The target is a glycerophosphodiester phosphodiesterase from Rhodospirillales.

Target sequence: MTRIVCHRGACRLAPENTLASARKAVAEGGDIIELDIRDSSDGVPYVIHDALLDRTTNGRGYIAETDSAVLDTLDAGSWFAADHVGEPVPRLAHFLRTMREEAGFYLEFKHSDPVVVGDILTRLDLRDQVFTYSESAVQRAAIAEALPWIKRMVNWRDIEDCATARAQGYQIIEFHAPDVSSERLAAARGNDLEIMIYTPLQDEGVFAAAISEKVEYMNTDYPAAVKQIRDRKP

Starting minibinder sequence: MSEEEKRRRQREIIEELIREQREKAKTSPHRENLQRSVRVAEEILENFDNMDEEQLSTLEAILEQADIRLGIPIPEEIYELLRVH

Computed backbone of the complex, before any changes:
């Protein structure tokens, strides 16, 4: 059964990368919550996409230059809607502990110490409930070195081919929808890779194809739409 | 279309999306936040041909926010440029 991965939670219905968004994602039928990780100046991992605080909080400047005491005072919800005033920028540990009984997690390392994140995952008994990715090759190498037990994803655009992805120890390959072809899906299967498809669009043709091809993951901003299609295919 | 022509077209489309965001921000209850995002996007666009991964990721997020909050959809040819994770 294709699992529904919720991009930054239910980011069209609640402020991205917050507990409100995560709860909405589960209510919409999501199976896995995708979240972005960045460290504060004092090394505490938070759930936030941008290096800058400006877009999704009432703060300004770089998170990497802001300590956790300041970050804990910020509002990450009012930019989205008045209903969400006071929604915090979550500490990673708090986010995971709150949601671990309801969803799996796709952990995207924007810039974070994998040793610190791995300790959190071990302490919360989440080793078998997560997979990871980073756009940064340096971060991907650091994750592999620090966390040899962790399930790792790579994007098709980051790697030469599926055989290389398998040889480098990746378990999941993600294709953006325009990159999908019968040959590439067969190559992923032939190399024992799980397949994730991503589209930022509410493209029901892509959702239906992902379900029909029985890919392991559909990464989406529209979890309810994917669920409706999955429920129609008995 | 050459890679240079494709890149120039993509820049023009993004500039138009940001102009639309700036205009809609003037009457939004979220005006201050939207104006900050527009300024960040404009700064990134000054370096469009040489954006690093963080700049591209931030620009993507700003365009997604405008779609979500202002109903300014992202055209498919822009999604070919973007790496949304």
């Amino acid at each position: 059964m294709t699992r529904i991965v919720c991009h930054r939670g239910a980011c069209r219905l609640a402020p991205e990368n917050t507990l409100a968004s995560a709860r909405k994602a589960v209510a919409e039928g999501g199976d896995i919550i995708e979240l972005d990780i960045r460290d504060s100046s004092d090394g505490v991992p938070y759930v936030i996409h941008d290096a800058l605080l400006d877009r999704t909080t009432n703060g300004r400047g770089y998170i990497a230059e802001t300590d956790s005491a300041v970050l804990d005072t910020l509002d990450a919800g009012s930019w989205f809607a008045a209903d969400h005033v006071g929604e915090p920028v979550p500490r990673l540990a708090h986010f995971l502990r709150t949601m671990r009984e309801e969803a799996g997690f796709y952990l995207e390392f924007k810039h974070s110490d994998p040793v610190v994140v791995g300790d959190i995952l071990t302490r919360l008994d989440l080793r078998d409930q997560v997979f990871t990715y980073s756009e940064s090759a340096v971060q991907r190498a650091a994750i592999a070195e620090a966390l040899p037990w962790i399930k790792r994803m790579v994007n098709w655009r980051d790697i030469e081919d599926c055989a290389t992805a398998r040889a480098q120890g990746y378990q999941i390959i993600e294709f953006h929808a325009p990159d999908v072809s019968s040959e590439r899906l067969a190559a992923a299967r032939g190399n024992d890779l799980e397949i994730m498809i991503y589209t930022p669009l509410q493209d029901e043709g892509v959702f239906a194809a992902a379900i029909s091809e029985k890919v392991e993951y559909m990464n989406t901003d529209y979890p309810a739409a994917v669920k409706q299609i999955r429920d129609r295919k008995p | 279309m050459s890679e240079e022509e494709k890149r120039r077209r993509q820049r023009e489309i993004i500039e138009e999306l940001i102009r639309e965001q700036r205009e809609k921000a003037k009457t939004s209850p979220h005006r201050e936040n939207l104006q900050r995002s527009v300024r960040v996007a404009e700064e990134i666009l000054e370096n469009f041909d040489n954006m690093d991964e963080e700049q591209l990721s931030t620009l993507e997020a700003i365009l997604e926010q405008a779609d979500i909050r202002l109903g300014i959809p992202i055209p498919e040819e822009i999604y070919e440029l973007l790496r949304v994770h």

All structures and changes in binding described here were computed, and none was measured.

## Variant 1: N33Q/E54Y

In the starting design, the first incumbent, N33 on helix 2 hydrogen-bonded to the backbone of target D54 and R55, while E54 on helix 3 formed a salt bridge with target R38. Swapping both made predicted binding much weaker. No reliable pose emerged. The longer glutamine may have overshot its backbone partners, and tyrosine lacked the charge for the bridge, but the two effects could not be separated.

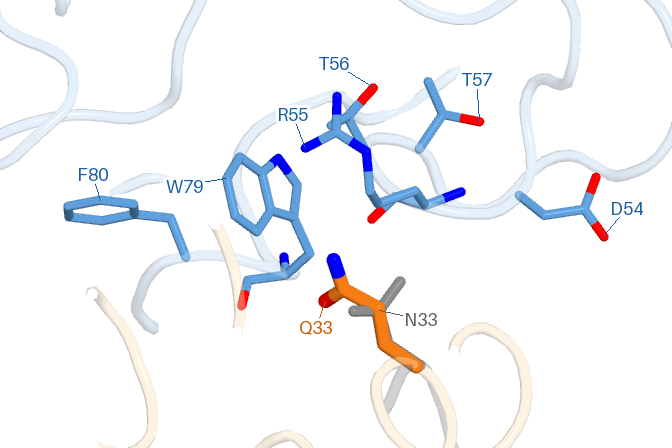
N33Q overlaid on the incumbent's pose near target D54 and R55, with the old side chain gray, the new one orange and target residues blue. These views use one predicted model apiece and draw its polar contacts as dashes; the text goes by what most predictions agree on, which may be fewer bonds.

## Variant 2: Y79I/H85A

Binder Y79, on helix 4, rested against target P200 and L201. The terminal H85 lay against target H7, E108 and Y198 and hydrogen-bonded to E108 and N219. The pair of swaps was predicted to weaken binding greatly, leaving the binder's placement uncertain. Two rings had been removed at once, and either loss could have been responsible.

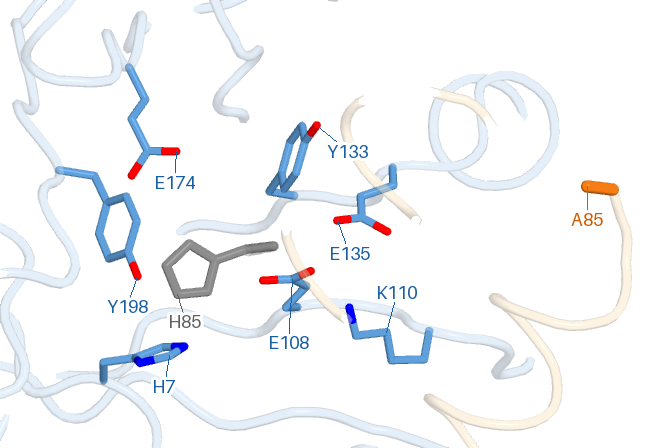
H85A overlaid on the incumbent's pose near target H7, E108 and Y198.

## Variant 3: Y79I

This variant changed only the tyrosine that met target P200 and L201. Predicted binding was far weaker, again without a dependable pose. Isoleucine is hydrophobic but shorter and branched, so this patch probably needed the reach and flat face of a ring. Since Y79I sufficed for a large loss, the cost of H85A remained unknown.

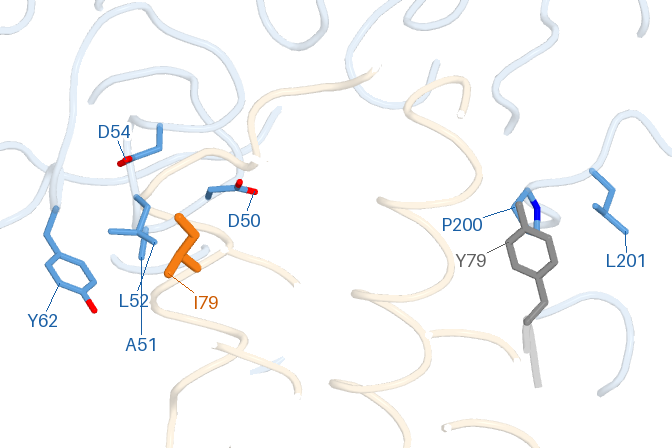
Y79I overlaid on the incumbent's pose, with target residues including P200 and L201.

## Variant 4: E76L/R83Y

E76, on the binder's helix 4, had no lasting contact with the target, whereas R83 in the tail formed a salt bridge with target D158. Predicted binding became much weaker, and the complex could not be modelled with confidence. The lost bridge, the bulk of tyrosine or an indirect effect of leucine might each have contributed.

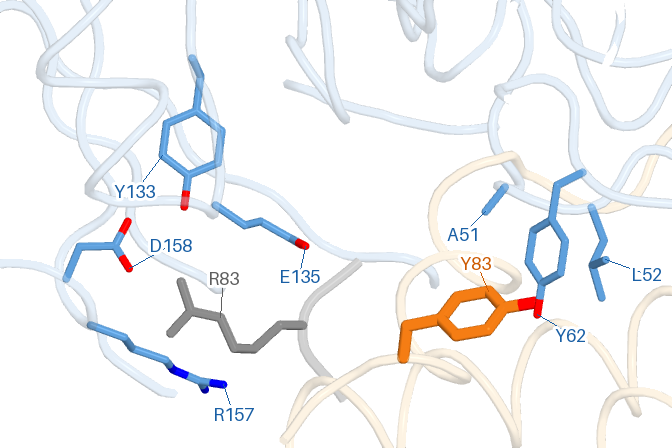
R83Y overlaid on the incumbent's pose near target R157 and D158.

## Variant 5: I68V

On helix 3, binder I68 lay against target C11 and R12. Shortening it left predicted binding essentially unchanged, and the incumbent stayed. Valine kept the contact with R12 but lost C11, suggesting that the extra carbon of isoleucine contributed little.

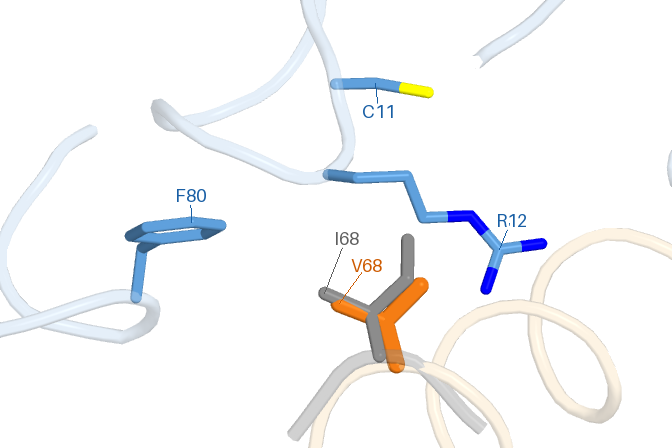
I68V beside target C11, R12 and F80.

## Variant 6: R36Y/E64D

Binder R36, on helix 2, hydrogen-bonded to the backbone of target D54 and T57 and lay against R60 despite their shared charge. E64, on helix 3, bridged to target R8. Together the swaps were predicted to weaken binding sharply, and no trustworthy pose was found. Tyrosine could not reproduce arginine's several hydrogen-bond donors, and aspartate may have been too short for R8, though neither was tested alone.

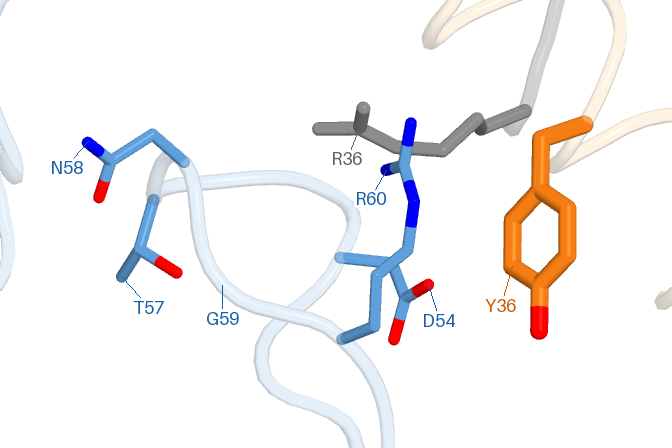
R36Y with target D54, T57 and R60.

## Variant 7: H30Q/R83P

H30, in a binder loop, hydrogen-bonded to the backbone of target W79, and R83 paired with target D158. With both replaced, predicted binding was stronger, and this variant became the incumbent.

Q30 settled against target W79 and F80, and binder N33 also gained contact with W79. P83 only grazed target H176, so the bridge to D158 was dispensable in this combination. Better packing on the aromatic pair or a tail stiffened by proline could have explained the gain.

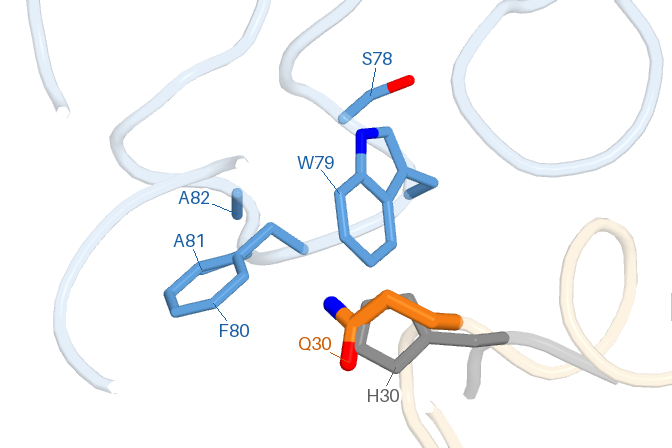
H30Q beside target W79 and F80.

## Variant 8: S57R/A61L

Both positions held small residues on the binder's helix 3, with S57 just brushing target H49 and K110, and A61 lying against target R55. Enlarging them gave much weaker predicted binding and no convincing pose. Crowding was a plausible cause, as was placing arginine near the positive K110.

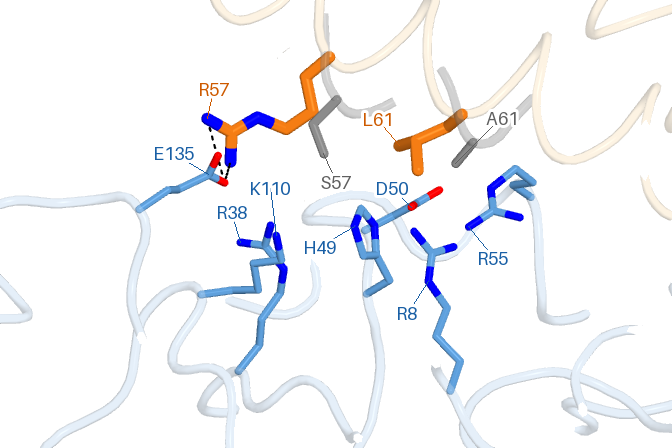
S57R and A61L among target H49, R55 and K110.

## Variant 9: Q30L/V84G

Binder Q30 lay against target W79 and F80, and V84 in the tail touched target Y198. Predicted binding was about the same after these swaps, which were not kept. Leucine covered the same two rings, while glycine made a backbone hydrogen bond to Y198. Unless opposing effects cancelled, neither the amide at 30 nor the side chain at 84 was essential.

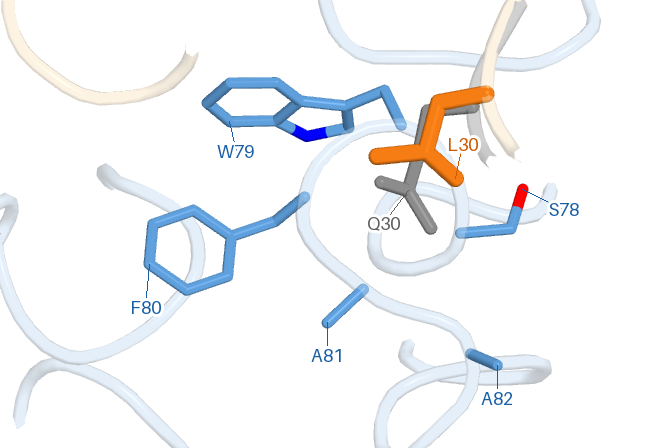
Q30L beside target W79 and F80.

## Variant 10: H85E

In the incumbent, H85 touched target Y106, hydrogen-bonded to E108 and E174, and reached H49 through its backbone. Glutamate here was predicted to weaken binding. It gained a salt bridge with target R8 and hydrogen-bonded to H7 and H49, but also sat close to target E34, D36, E108 and E135. Repulsion in this acidic pocket probably outweighed the new bridge.

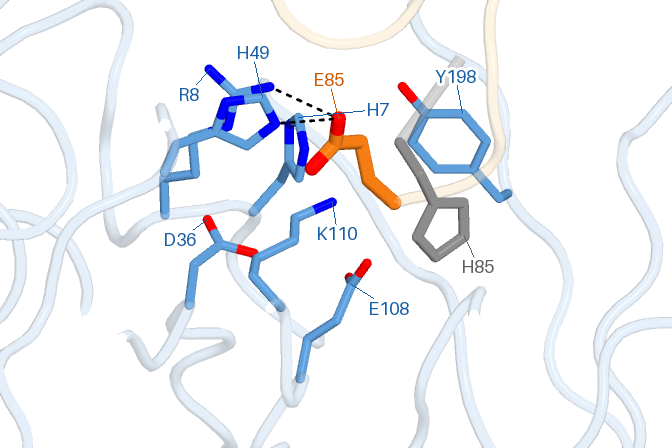
H85E among target H7, R8, D36, H49 and E108.

## Variant 11: Q30H/D67A

One swap restored histidine where Q30 met target W79 and F80. The other replaced helix 3 residue D67, the salt-bridge partner of target R12. Predicted binding was much weaker.

H30 only skimmed target residues 78 to 81, and A67 made no lasting contact. Binder E64 also lost its bridge to target R8, and binder Y79 lost contact with P200. Losing two bridges probably mattered, although the share due to histidine was unresolved.

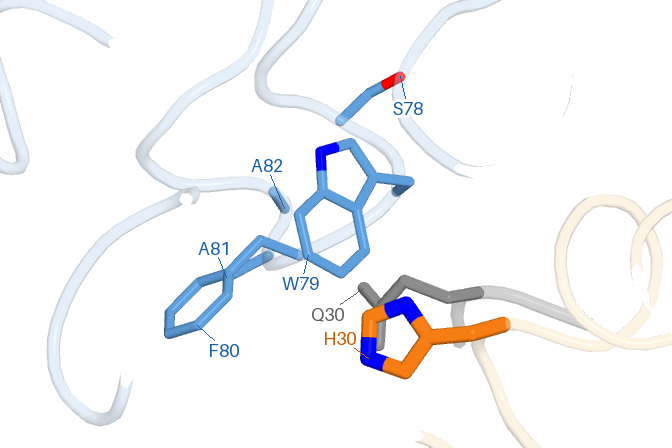
Q30H beside target S78, W79, F80 and A81.

## Variant 12: Q65D

Binder Q65, on helix 3, lay against target R55 and W79. With aspartate in its place, predicted binding was weaker. D65 formed a salt bridge with R55 and still touched W79, but its charge lay near target E16, and binder R36 lost its hydrogen bond to target T57. The neutral amide apparently suited these mixed charges better.

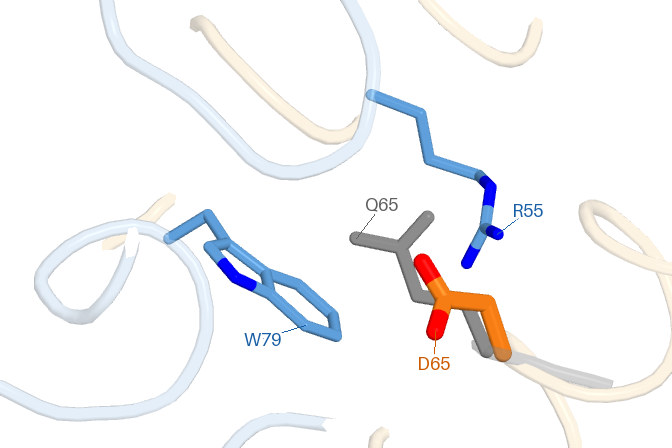
Q65D with target R55 and W79.

## Variant 13: R69Q

R69, on the binder's helix 3, rested on target F80 and hydrogen-bonded to its backbone. The swap was predicted to strengthen binding, and it joined H30Q/R83P in the new incumbent.

Glutamine kept both interactions. Elsewhere, binder S57 regained a hydrogen bond to target H49, and H85 regained contact with target H7. The local contacts did not explain the gain, though a shorter, neutral side chain may have done the same job with less flexibility to give up.

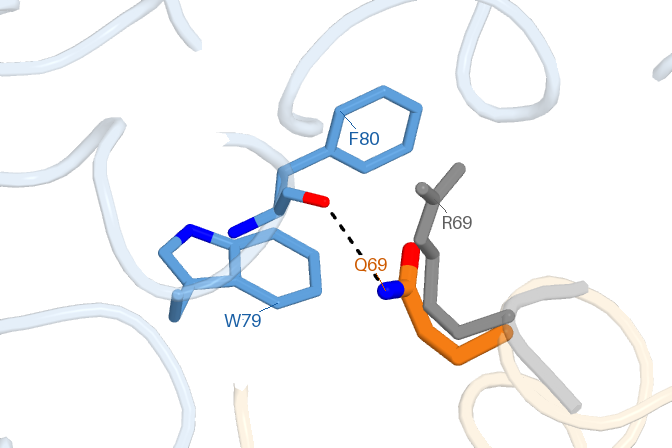
R69Q beside target W79 and F80.

## Variant 14: V40I

On helix 2, binder V40 touched target L52. Adding one carbon made no appreciable difference to predicted binding, so valine stayed. Isoleucine reached target D54 as well as L52, but binder N33 lost its hydrogen bond to target T57, perhaps offsetting the extra contact.

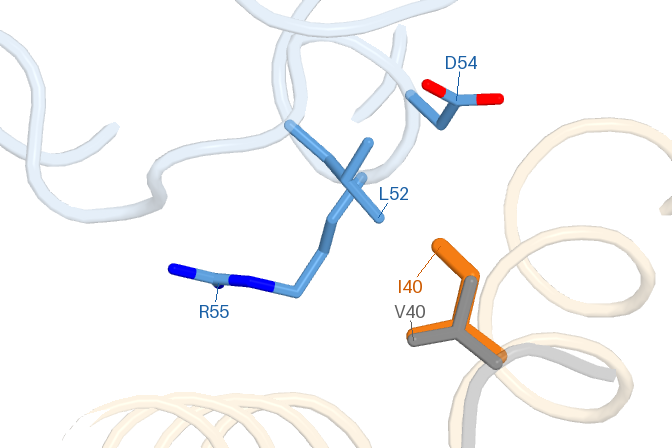
V40I near target L52, D54 and R55.

## Variant 15: Q30M/I62E

Binder Q30 covered target W79 and F80, while I62 on helix 3 made only glancing contact with target R55. This combination was predicted to weaken binding substantially.

Methionine retained W79 alone, and glutamate lay against R55 without forming a salt bridge. Binder N33 lost its hydrogen bonds to target D54 and T57. Because leucine had been tolerated at 30 in variant 9, the new charge at 62 was the likelier cause, but it was not isolated.

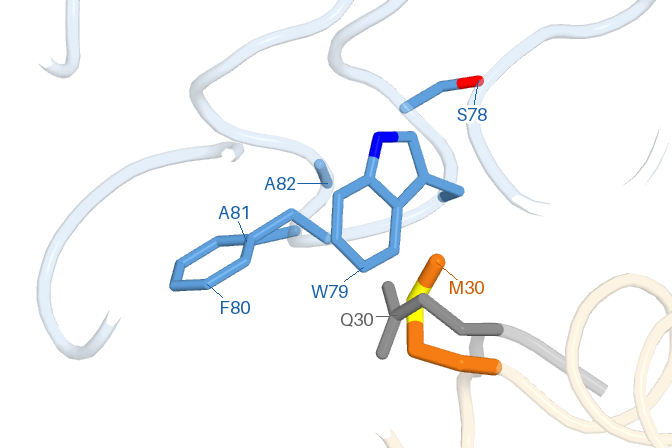
Q30M beside target W79 and F80.

## Variant 16: S37H

Binder S37, one helical turn from N33, lightly touched target R55. Histidine made predicted binding far weaker. Its ring packed against R55, but N33 lost all three hydrogen bonds to the backbone of target D54, R55 and T57. The larger side chain probably wedged helix 2 away from that loop.

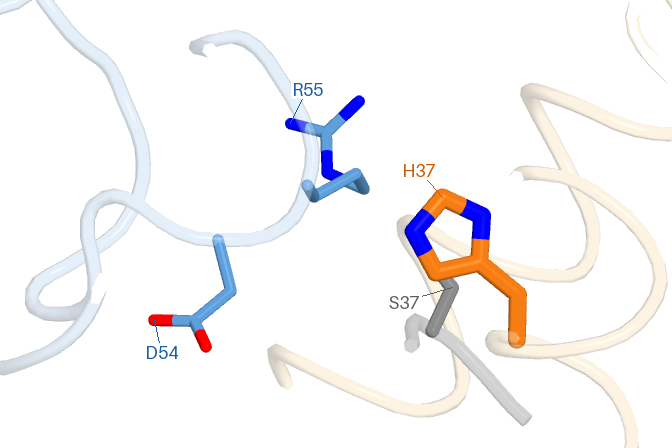
S37H next to target D54 and R55.

## Variant 17: N33L

Binder N33 hydrogen-bonded to the backbone of target D54, R55 and T57 and also touched W79. Predicted binding was much weaker with leucine, which kept only the W79 contact. Leucine is similar in size but has no amide, so the hydrogen bonds were the likely source of asparagine's value. Glutamine's poor showing in variant 1, though confounded by E54Y, hinted that length mattered too.

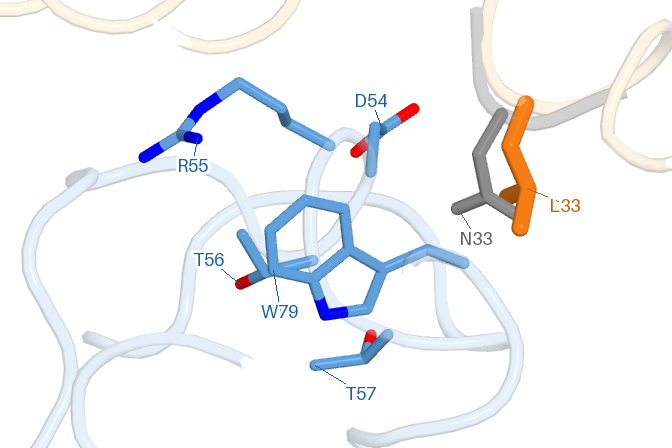
N33L with target D54, R55, T57 and W79.

## Variant 18: E54K

Binder E54 formed the salt bridge with target R38. Reversing its charge was predicted to weaken binding severely, and no well-defined pose remained. Lysine presumably turned attraction into repulsion. Together with variant 1, which also removed this acid, the result pointed to a need for negative charge opposite R38.

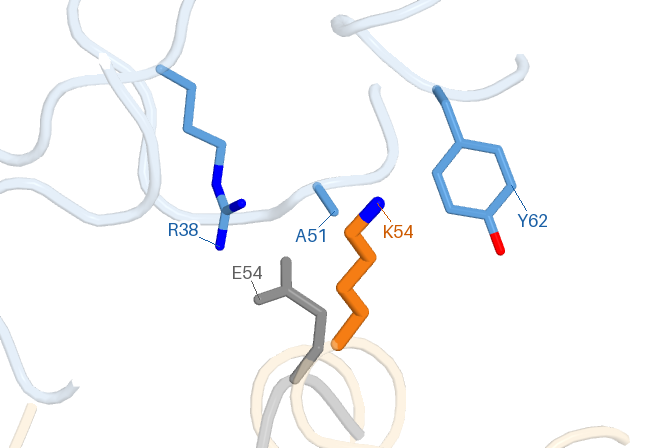
E54K near target R38, A51 and Y62.

## What the predictions favor

The best design was variant 13, carrying H30Q/R69Q/R83P. It had a confidently modelled interface and much stronger predicted binding than the starting design.

Final sequence: MSEEEKRRRQREIIEELIREQREKAKTSPQRENLQRSVRVAEEILENFDNMDEEQLSTLEAILEQADIQLGIPIPEEIYELLPVH

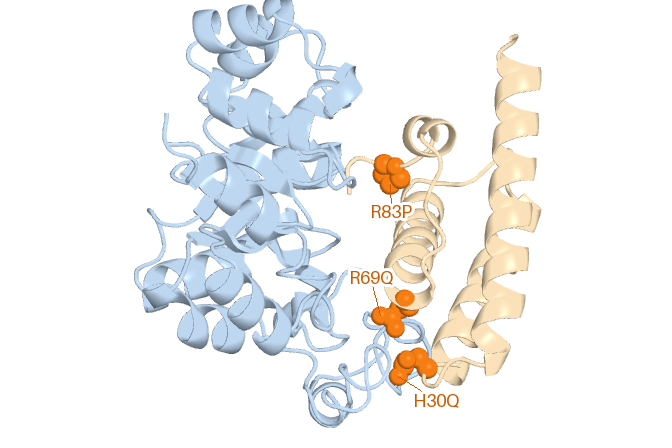
The final complex, with the target pale blue, the binder pale orange and side chains that differ from the start as orange spheres.

Single swaps identified the clearest supports of the interface. The predictions favor asparagine at binder position 33 to bond with the target's backbone at D54, R55 and T57, an acid at 54 facing R38, and tyrosine at 79 against P200 and L201. They also prefer histidine to glutamate at 85 in the acidic pocket, and neutral glutamine at 65 and 69 beside target W79 and F80.

Paired swaps gave less certain support for keeping binder R36, the acids at 64 and 67 opposite target R8 and R12, and small residues at 57 and 61. Glutamine at 30 and proline at 83 were favored together. Binder positions 40 and 68 accepted either valine or isoleucine.

The predictions argue against bulk at binder position 37, positive charge at 54, and acids at 65, 85 and possibly 62. Around this target, a new salt bridge or packing contact did not pay when it came with nearby like charges or cost the backbone hydrogen bonds of N33.